Minibinder against the DnaA helix-turn-helix domain: what each interface residue does

The target is the helix-turn-helix domain of DnaA from Hyphomicrobiales. DnaA is the protein that initiates chromosome replication in bacteria, and this domain is the part that recognizes DNA.

Target sequence: MNRLNEDELYELSFRVCIAVVKESFNHIPVERIISPNHGEFDAYLARQIVLHLLVHEFGLVRTRIGKLIEVRRTALNASIRTIDNRLDDEDFAAQYRLWASRAKDLYLDKLAEAA

The binder is a 76-residue helical minibinder, and this is where it starts.

Starting design: SLEEEFEALLDRYAAIPGLPEELREWVRRRREASRRKIAAVEDPAERDRLTELLIEQFLAGLFVPPEGGRSFPYLQ

A model of the two together, with the target as the first chain:
Amino acid sequence: MNRLNEDELYELSFRVCIAVVKESFNHIPVERIISPNHGEFDAYLARQIVLHLLVHEFGLVRTRIGKLIEVRRTALNASIRTIDNRLDDEDFAAQYRLWASRAKDLYLDKLAEAA
Amino acid sequence: SLEEEFEALLDRYAAIPGLPEELREWVRRRREASRRKIAAVEDPAERDRLTELLIEQFLAGLFVPPEGGRSFPYLQ
Repeated sequence: MNRLNEDELYELSFRVCIAVVKESFNHIPVERIISPNHGEFDAYLARQIVLHLLVHEFGLVRTRIGKLIEVRRTALNASIRTIDNRLDDEDFAAQYRLWASRAKDLYLDKLAEAA
Repeated sequence: SLEEEFEALLDRYAAIPGLPEELREWVRRRREASRRKIAAVEDPAERDRLTELLIEQFLAGLFVPPEGGRSFPYLQ
């Protein structure tokens, strides 16, 4: 039985997606994926992937993500479009499916631990 | 500038501790090829557009194993 409220589920989803994506960007500190500095194009890409997973794989509501992660709606929408465009590349799409699968598995593991 | 930001990105990847030699060489080749392409363009607006494209190609390349070998080590 799930014991987490909706905000706690959003935060868990966010932490899980960060952890999974960071495995592909291991040289980048989590803080930089959460809040990339100017010119950190790879940290921005990692953040865009995390945001895309939350919306499209976890089904989270964009306005609520914006509040939780402090991202404006327009920036979130632009991030989604950027990743949608990258998914036309079969190598990126294959890697994305790995992130999505791992994130869902880790989320379920963490949710079971909270029970 | 965008070119300086791209050079800084390449520097960060080249400096990854323990980076396999094949990936270190891949970064070196991307840097050299990019410098040649950018240097061949005189118009500043076209140089910026080209540099943006080269940054995106570099990032896309992180997920593609060279010649069927290992992809970037932190992307596996």

In the starting model, two binder helices and the C-terminal loop share the work. On helix 1, Glu5 hydrogen-bonds to target His38 and also packs against His38, Gly39 and Phe41. Leu9 rests on Phe41 and Asp42, Arg12 forms a salt bridge with Asp42, and Tyr13 hydrogen-bonds to and packs against His27 and Asp42. Just after that helix, Ile16 covers His27. On helix 3, Ile55 meets Phe41, Leu59 lies across Phe41, Asp42 and Leu45, and Phe63 sits among Phe25, Leu45, Phe92, Gln95 and Trp99. Val64 follows, against Asp91. Near the C-terminus, the backbone of Tyr74 hydrogen-bonds with the backbone of target Ser24.

All structures and binding effects described here are computed; nothing has been measured. Each variant is compared with the running best, which at first is the starting design.

The first variant is p.Leu2Ala, at the start of helix 1. It is predicted to bind worse. Leu2 makes only light contact with target Phe41, and Ala2 has no lasting contact with the target at all. A likely reason is that the shorter side chain gives up a little hydrophobic contact at the edge. The starting design remains the running best.

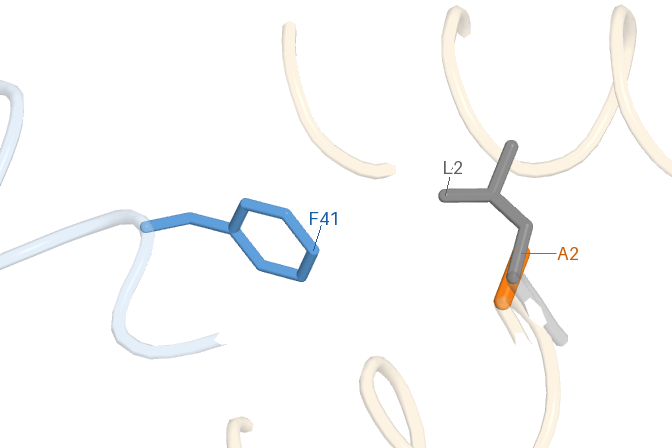
Close-up of p.Leu2Ala near target Phe41, with the old side chain in gray, the new one in orange and the target residue in blue. Only one of the repeated predictions is pictured each time, with dashes for its possible hydrogen bonds; a bond that most other predictions lack is treated as absent in the text.

Next comes p.Leu59Ile, in the middle of helix 3. The modelled interface deteriorates sharply. Leu59 packs against Phe41, Asp42 and Leu45 of the target, whereas the model cannot place Ile59 reliably, so its contacts can't be read. Isoleucine is just as greasy and about as large, which suggests that side-chain shape matters here as well as hydrophobicity. The running best is unchanged.

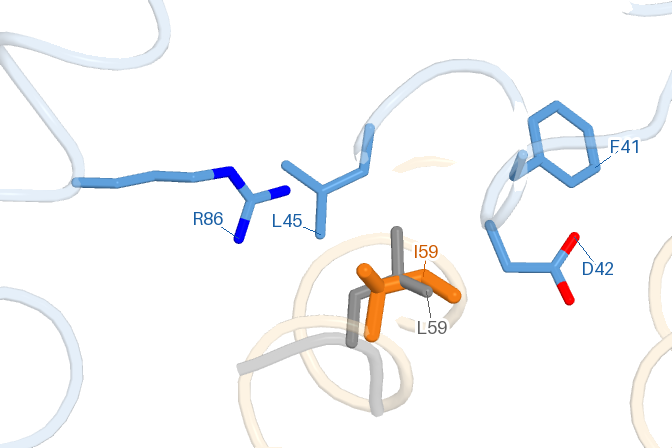
Close-up of p.Leu59Ile, with target Phe41, Asp42, Leu45 and Arg86.

The variant p.Glu56Arg/p.Leu75Gln changes helix 3 and the C-terminal loop together. The pair is computed to be unfavorable. Glu56 only grazes target Arg86, and so does Arg56, now with like charges facing each other. Leu75 lightly touches Ser24 and Gln95, while Gln75 packs against Glu23 instead. The like charges may contribute, but the two replacements aren't separated, so neither can be blamed. Both are dropped.

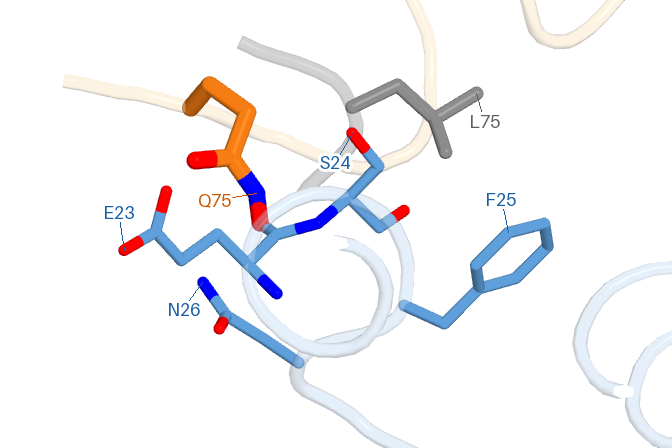
Close-up of p.Leu75Gln, with the old binder laid onto the new pose and target Glu23, Ser24, Phe25 and Asn26 drawn.

The same two regions change again in p.Glu56Asp/p.Tyr74Gln. Predicted affinity increases. Asp56 forms a salt bridge with target Arg86, which Glu56 barely reached. Gln74 has no lasting contact, so the backbone hydrogen bond that Tyr74 made with Ser24 is gone, and Glu5 no longer packs against His38. The new pairing of opposite charges is a plausible source of the gain, though the variant can't show how much each replacement contributes. Both are carried forward, and this is the new running best.

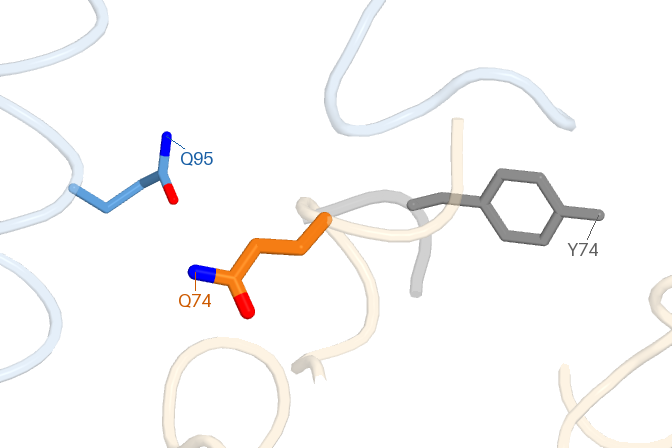
Close-up of p.Tyr74Gln, with the old binder laid onto the new pose and target Gln95 drawn.

Now p.Phe63Gly, near the end of helix 3. This variant is predicted to bind far worse. Phe63 packs against Phe25, Leu45, Phe92, Gln95 and Trp99, more target residues than any other binder side chain touches. Gly63 has no side chain to offer them, and its modelled position isn't reliable. Losing that whole aromatic ring is the probable cause. The running best stands.

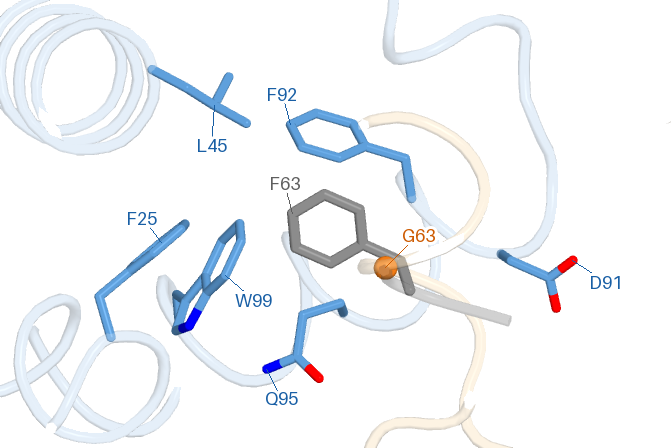
Close-up of p.Phe63Gly, laid onto the earlier design's pose, with target Phe25, Leu45, Asp91, Phe92, Gln95 and Trp99.

A milder change at the same position is paired with one at its helix neighbor in p.Ile55Val/p.Phe63Leu. The modelled interface again deteriorates by a large margin. Val55 still packs against Phe41, as Ile55 does. Leu63 keeps Phe25, Phe92 and Trp99 but loses Leu45 and Gln95, while Glu5 regains its packing on His38. The contacts lost at position 63 hint that leucine doesn't fully replace the aromatic ring, but the shared change at 55 leaves that open. Neither replacement is kept.

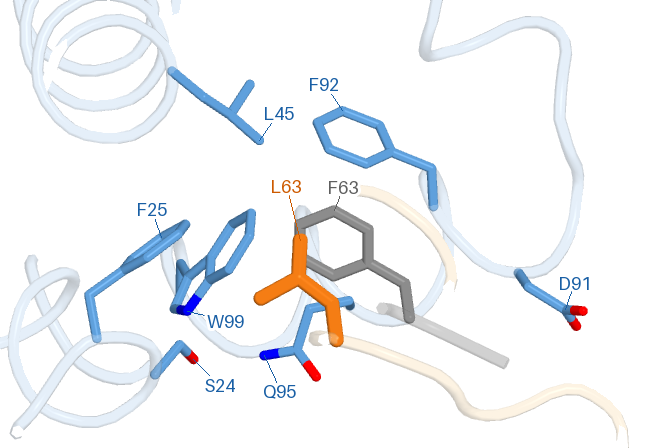
Close-up of p.Phe63Leu, with target Ser24, Phe25, Leu45, Asp91, Phe92, Gln95 and Trp99.

What about a charge there? The variant p.Phe63Glu/p.Gln74Ser is computed to be strongly unfavorable. Neither Glu63 nor Ser74 is placed reliably. Gln74 had no lasting target contact to lose, whereas Phe63 had its full set. A negative charge is a poor match for a largely hydrophobic, aromatic surface, which may explain much of the drop, though the two replacements were made together. The running best is unchanged.

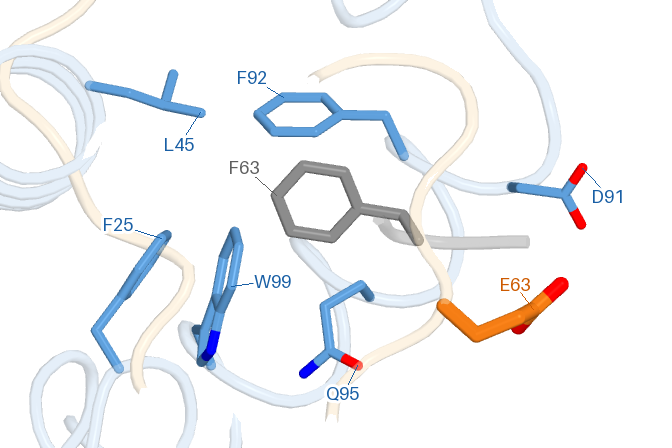
Close-up of p.Phe63Glu, laid onto the earlier design's pose, with target Phe25, Leu45, Asp91, Phe92, Gln95 and Trp99.

On helix 3, p.Ala60Glu puts a longer, charged side chain near target Arg86. Predicted affinity is essentially unchanged. Ala60 only brushes Arg86, and Glu60 ends up close to Asp89, which is also negative. Any benefit from being near arginine may be offset by that like charge. With no gain, Ala60 stays.

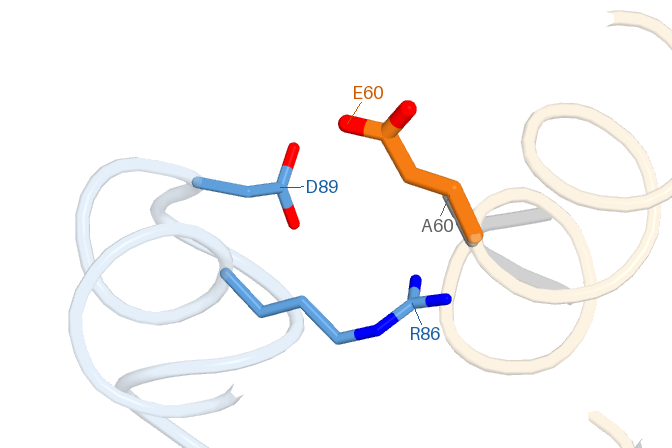
Close-up of p.Ala60Glu, with target Arg86 and Asp89.

Back at the aromatic position, p.Phe63Ala is tried alone. It is predicted to bind far worse. Ala63 still touches Phe92 and Trp99 but loses Phe25, Leu45 and Gln95. The whole pose shifts, and with it go Glu5's packing on Gly39 and Pro73's packing on Ser24. The small side chain probably leaves too much of the hydrophobic surface uncovered. Phe63 stays in the running best.

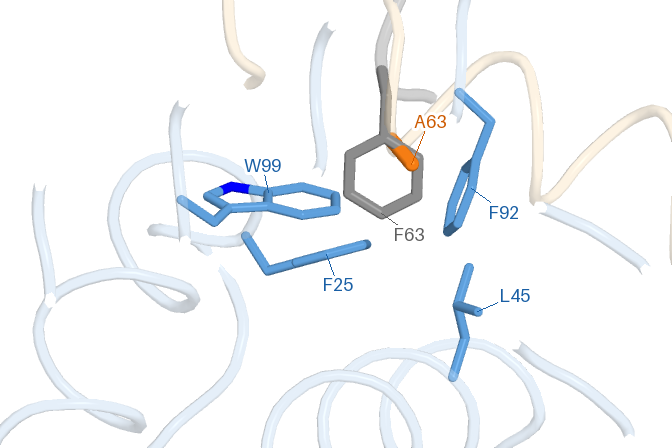
Close-up of p.Phe63Ala, with the old binder laid onto the new pose and target Phe25, Leu45, Phe92 and Trp99 drawn.

In the C-terminal loop, the next variant is p.Pro73Ala. The modelled interface improves. Pro73 packs against target Ser24 and Gln95. Ala73 keeps Gln95, and its backbone now hydrogen-bonds to Ser24. Proline has no backbone N–H, and alanine does, so the freer, more capable backbone is a reasonable explanation. The replacement is carried forward, and the running best now has Asp56, Ala73 and Gln74.

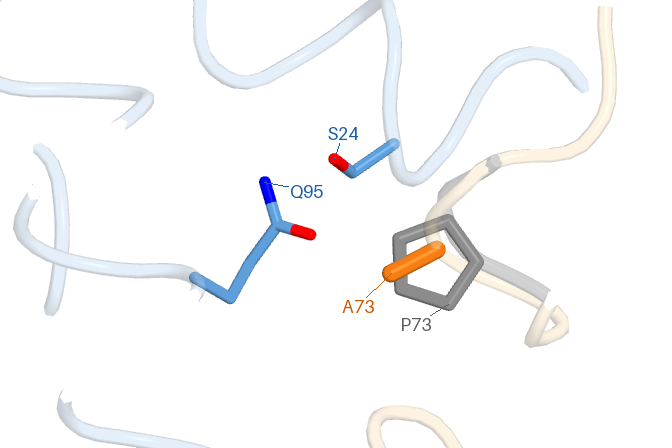
Close-up of p.Pro73Ala, with target Ser24 and Gln95.

The same position then takes a charge, p.Ala73Glu. Predicted affinity decreases greatly. Yet Glu73 hydrogen-bonds to Ser24 and packs against both Ser24 and Gln95, so on paper it touches at least as much as Ala73. The contacts don't explain this result. Ala73 is retained.

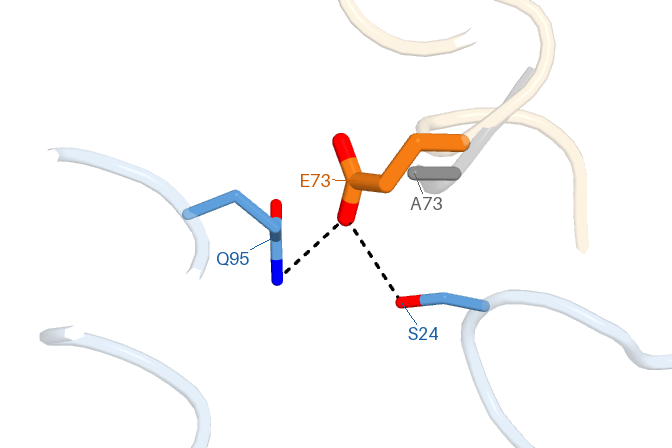
Close-up of p.Ala73Glu, with target Ser24 and Gln95.

Helix 3 is revisited with p.Leu59Asn. This variant is computed to be highly unfavorable. Leu59 spans Phe41, Asp42 and Leu45, and Asn59 has no reliable modelled position. Asparagine is polar, and it likely pays a price for facing Phe41 and Leu45 without offering them hydrophobic cover. The running best keeps Leu59.

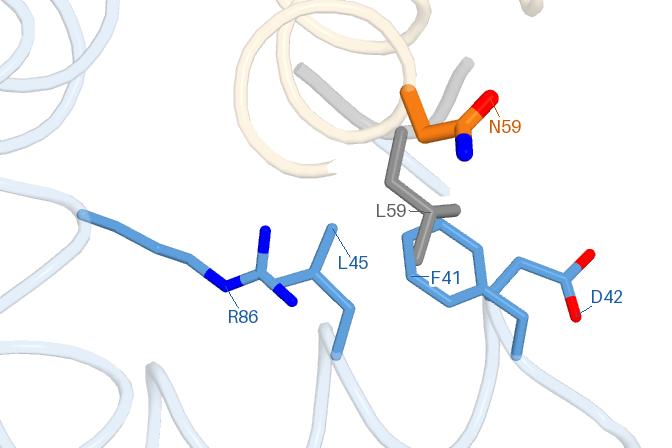
Close-up of p.Leu59Asn, with target Phe41, Asp42, Leu45 and Arg86.

The variant p.Leu9Val/p.Gln76Leu combines helix 1 with the binder's last residue. It is predicted to bind worse. Val9 still packs against Phe41 but drops Asp42. Leu76 packs against Ser24, where Gln76 had only lightly touched Asn26. The shorter valine may cover less of the target, but with two changes at once that remains a guess. Both are dropped.

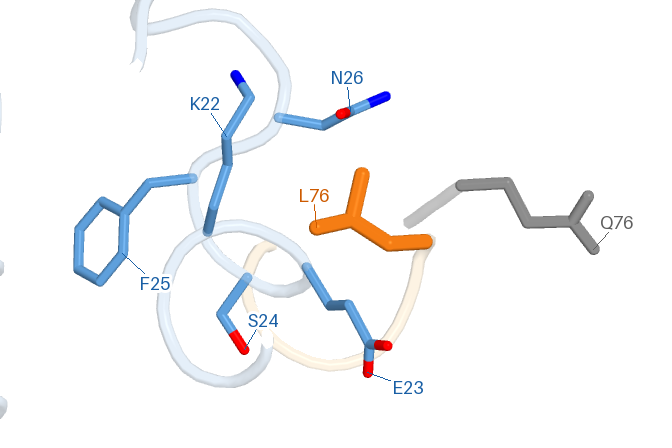
Close-up of p.Gln76Leu, with target Lys22, Glu23, Ser24, Phe25 and Asn26.

In the loop after helix 1, p.Ile16Thr swaps a hydrophobic side chain for a smaller, polar one. The modelled interface deteriorates. Ile16 packs against target His27, and Thr16 makes no lasting contact. Elsewhere, Gln76 packs on Ser24 and its side chain hydrogen-bonds to the backbone of Asn26, while Ala73 loses Gln95. Those gains evidently don't compensate, and the lost cover over His27 is the simplest explanation. Ile16 remains.

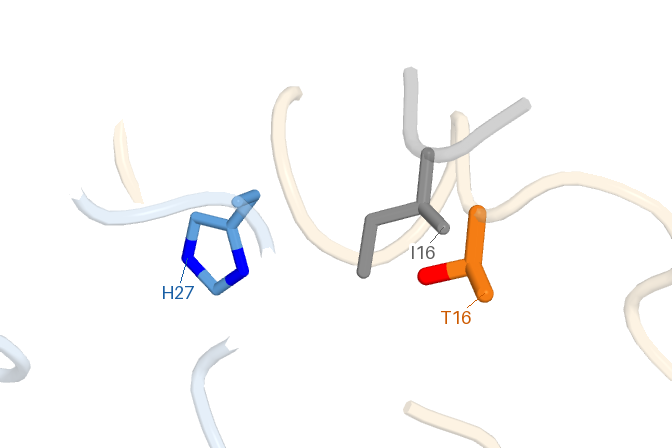
Close-up of p.Ile16Thr, with target His27.

At the C-terminus, p.Gln76Val is tested by itself. It makes next to no difference to predicted affinity. Both Gln76 and Val76 only skim Asn26, which fits a position with little influence on binding. The running best keeps Gln76.

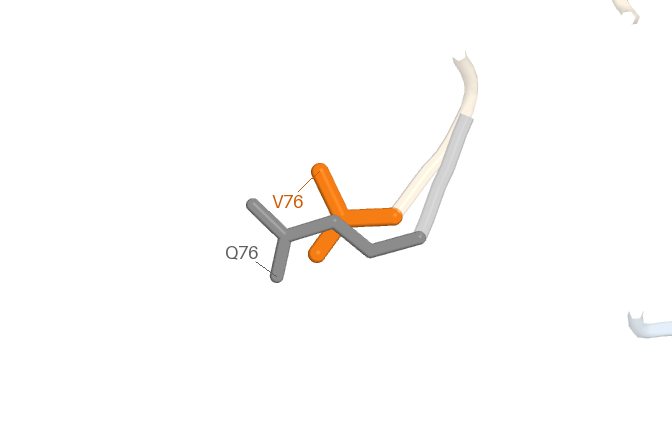
Close-up of p.Gln76Val, where no target residue is close enough to be drawn.

Just past Phe63, p.Val64Ser exchanges a hydrophobic side chain for a small polar one. The computed effect is close to neutral. Val64 packs against target Asp91, and Ser64 hydrogen-bonds to it. One kind of contact seems to stand in for the other. Val64 is kept.

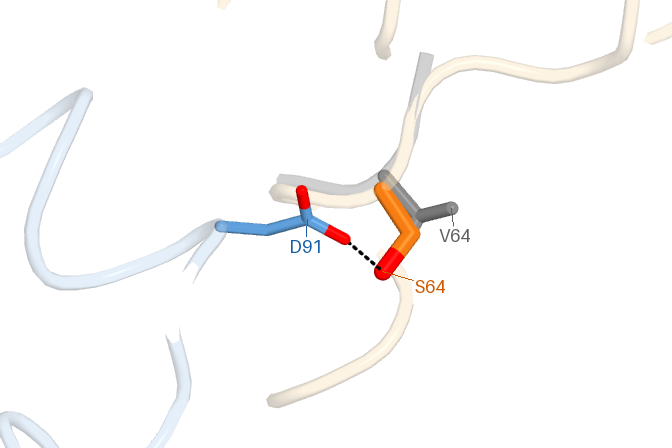
Close-up of p.Val64Ser, with target Asp91.

Two heavily used positions change together in p.Tyr13Asp/p.Phe63Ile. The pair is predicted to bind far worse. Tyr13 hydrogen-bonds to and packs against His27 and Asp42, and Phe63 in the running best also touches Asp91 besides its earlier partners. Neither Asp13 nor Ile63 is placed reliably. Asp13 would bring a negative charge toward Asp42, and Ile63 lacks the aromatic ring, so either could be responsible. Both are rejected.

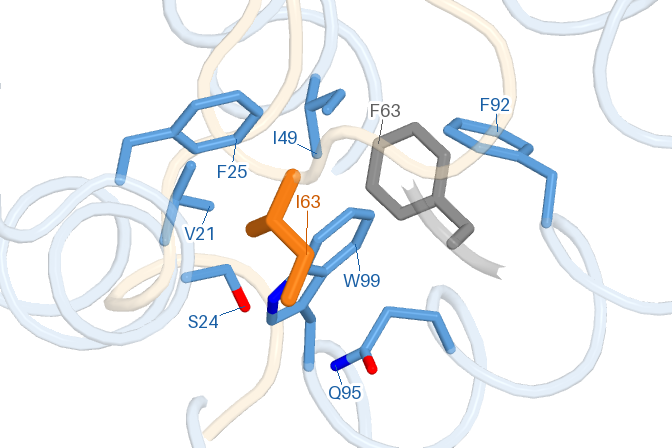
Close-up of p.Phe63Ile, laid onto the earlier design's pose, with target Val21, Ser24, Phe25, Ile49, Phe92, Gln95 and Trp99.

Helix 3 now receives a much larger side chain, p.Ile55Trp. Predicted affinity falls steeply. Trp55 packs against Phe41, just as Ile55 does, so the contacts alone don't account for the loss. Tryptophan's bulk may simply fit poorly here. Ile55 stays.

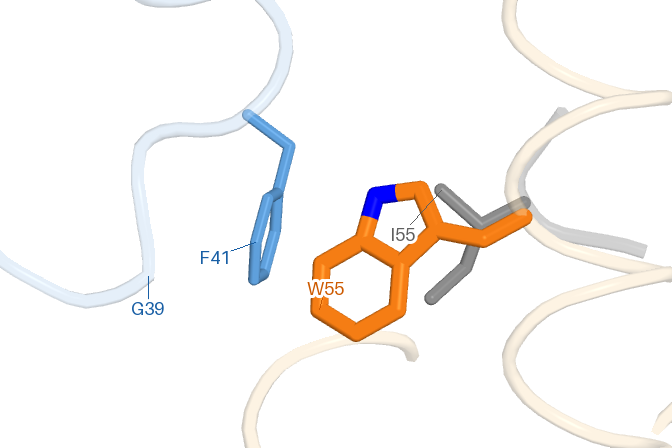
Close-up of p.Ile55Trp, with target Gly39 and Phe41.

Finally, p.Leu9Asn/p.Leu59Ala alters both leucines that face Phe41 and Asp42. The modelled interface is severely weakened. Neither Asn9 nor Ala59 has a reliable position. One replacement is polar and the other small, so together they probably strip hydrophobic cover from Phe41, though their shares can't be told apart. The running best is unchanged.

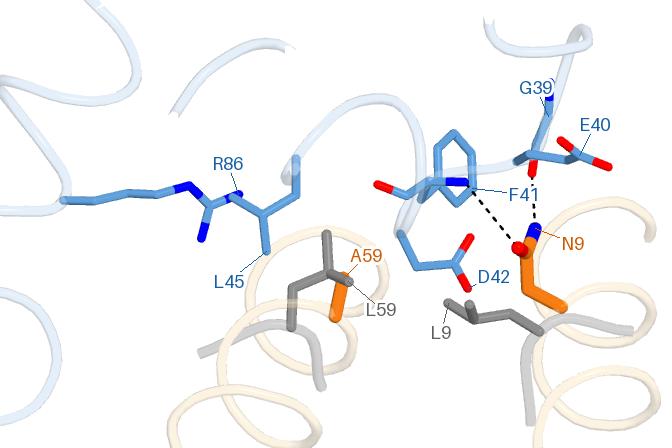
Close-up of p.Leu9Asn/p.Leu59Ala, with target Gly39, Glu40, Phe41, Asp42, Leu45 and Arg86.

The overall best is therefore the starting design with p.Glu56Asp/p.Pro73Ala/p.Tyr74Gln, and it is predicted to bind far better than the start.

Final design: SLEEEFEALLDRYAAIPGLPEELREWVRRRREASRRKIAAVEDPAERDRLTELLIDQFLAGLFVPPEGGRSFAQLQ

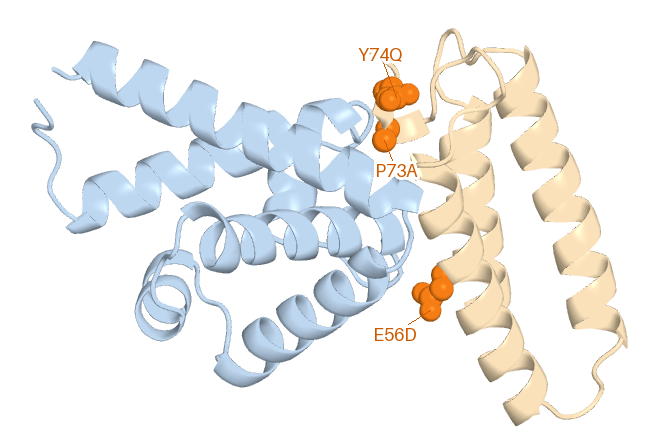
The whole final complex, with the target in pale blue, the binder in pale orange and the side chains that differ from the start as orange spheres.

What does this target want from a binder? The predictions favor a hydrophobic core with charges and hydrogen bonds around it. Phe63 is the clearest anchor: glycine and alanine, each tried alone, are both heavily penalized, and leucine, isoleucine and glutamate fare no better in paired variants. A large aromatic side chain looks best against Phe25, Phe92 and Trp99. Position 59 favors leucine itself over isoleucine or asparagine. Position 55 favors isoleucine over tryptophan, while valine there is unresolved. Leu2 and Ile16 earn their places with hydrophobic cover over Phe41 and His27, and Leu9 probably does too, although it was only changed in company.

Around that core, the models support an acidic side chain facing Arg86, with Asp56 making the salt bridge that Glu56 didn't. Arg12 pairs with Asp42 and Tyr13 bonds to His27 and Asp42; Arg12 was never varied, and Tyr13 only alongside Phe63. At 73, a small residue with a free backbone N–H is preferred to proline, and glutamate is best avoided. Positions 60, 64 and 76 tolerate the single changes tried, so they are reasonable places to adjust other properties. Above all, the predictions advise against shrinking Phe63 or putting polar groups in place of the hydrophobic residues that cover Phe41 and Leu45.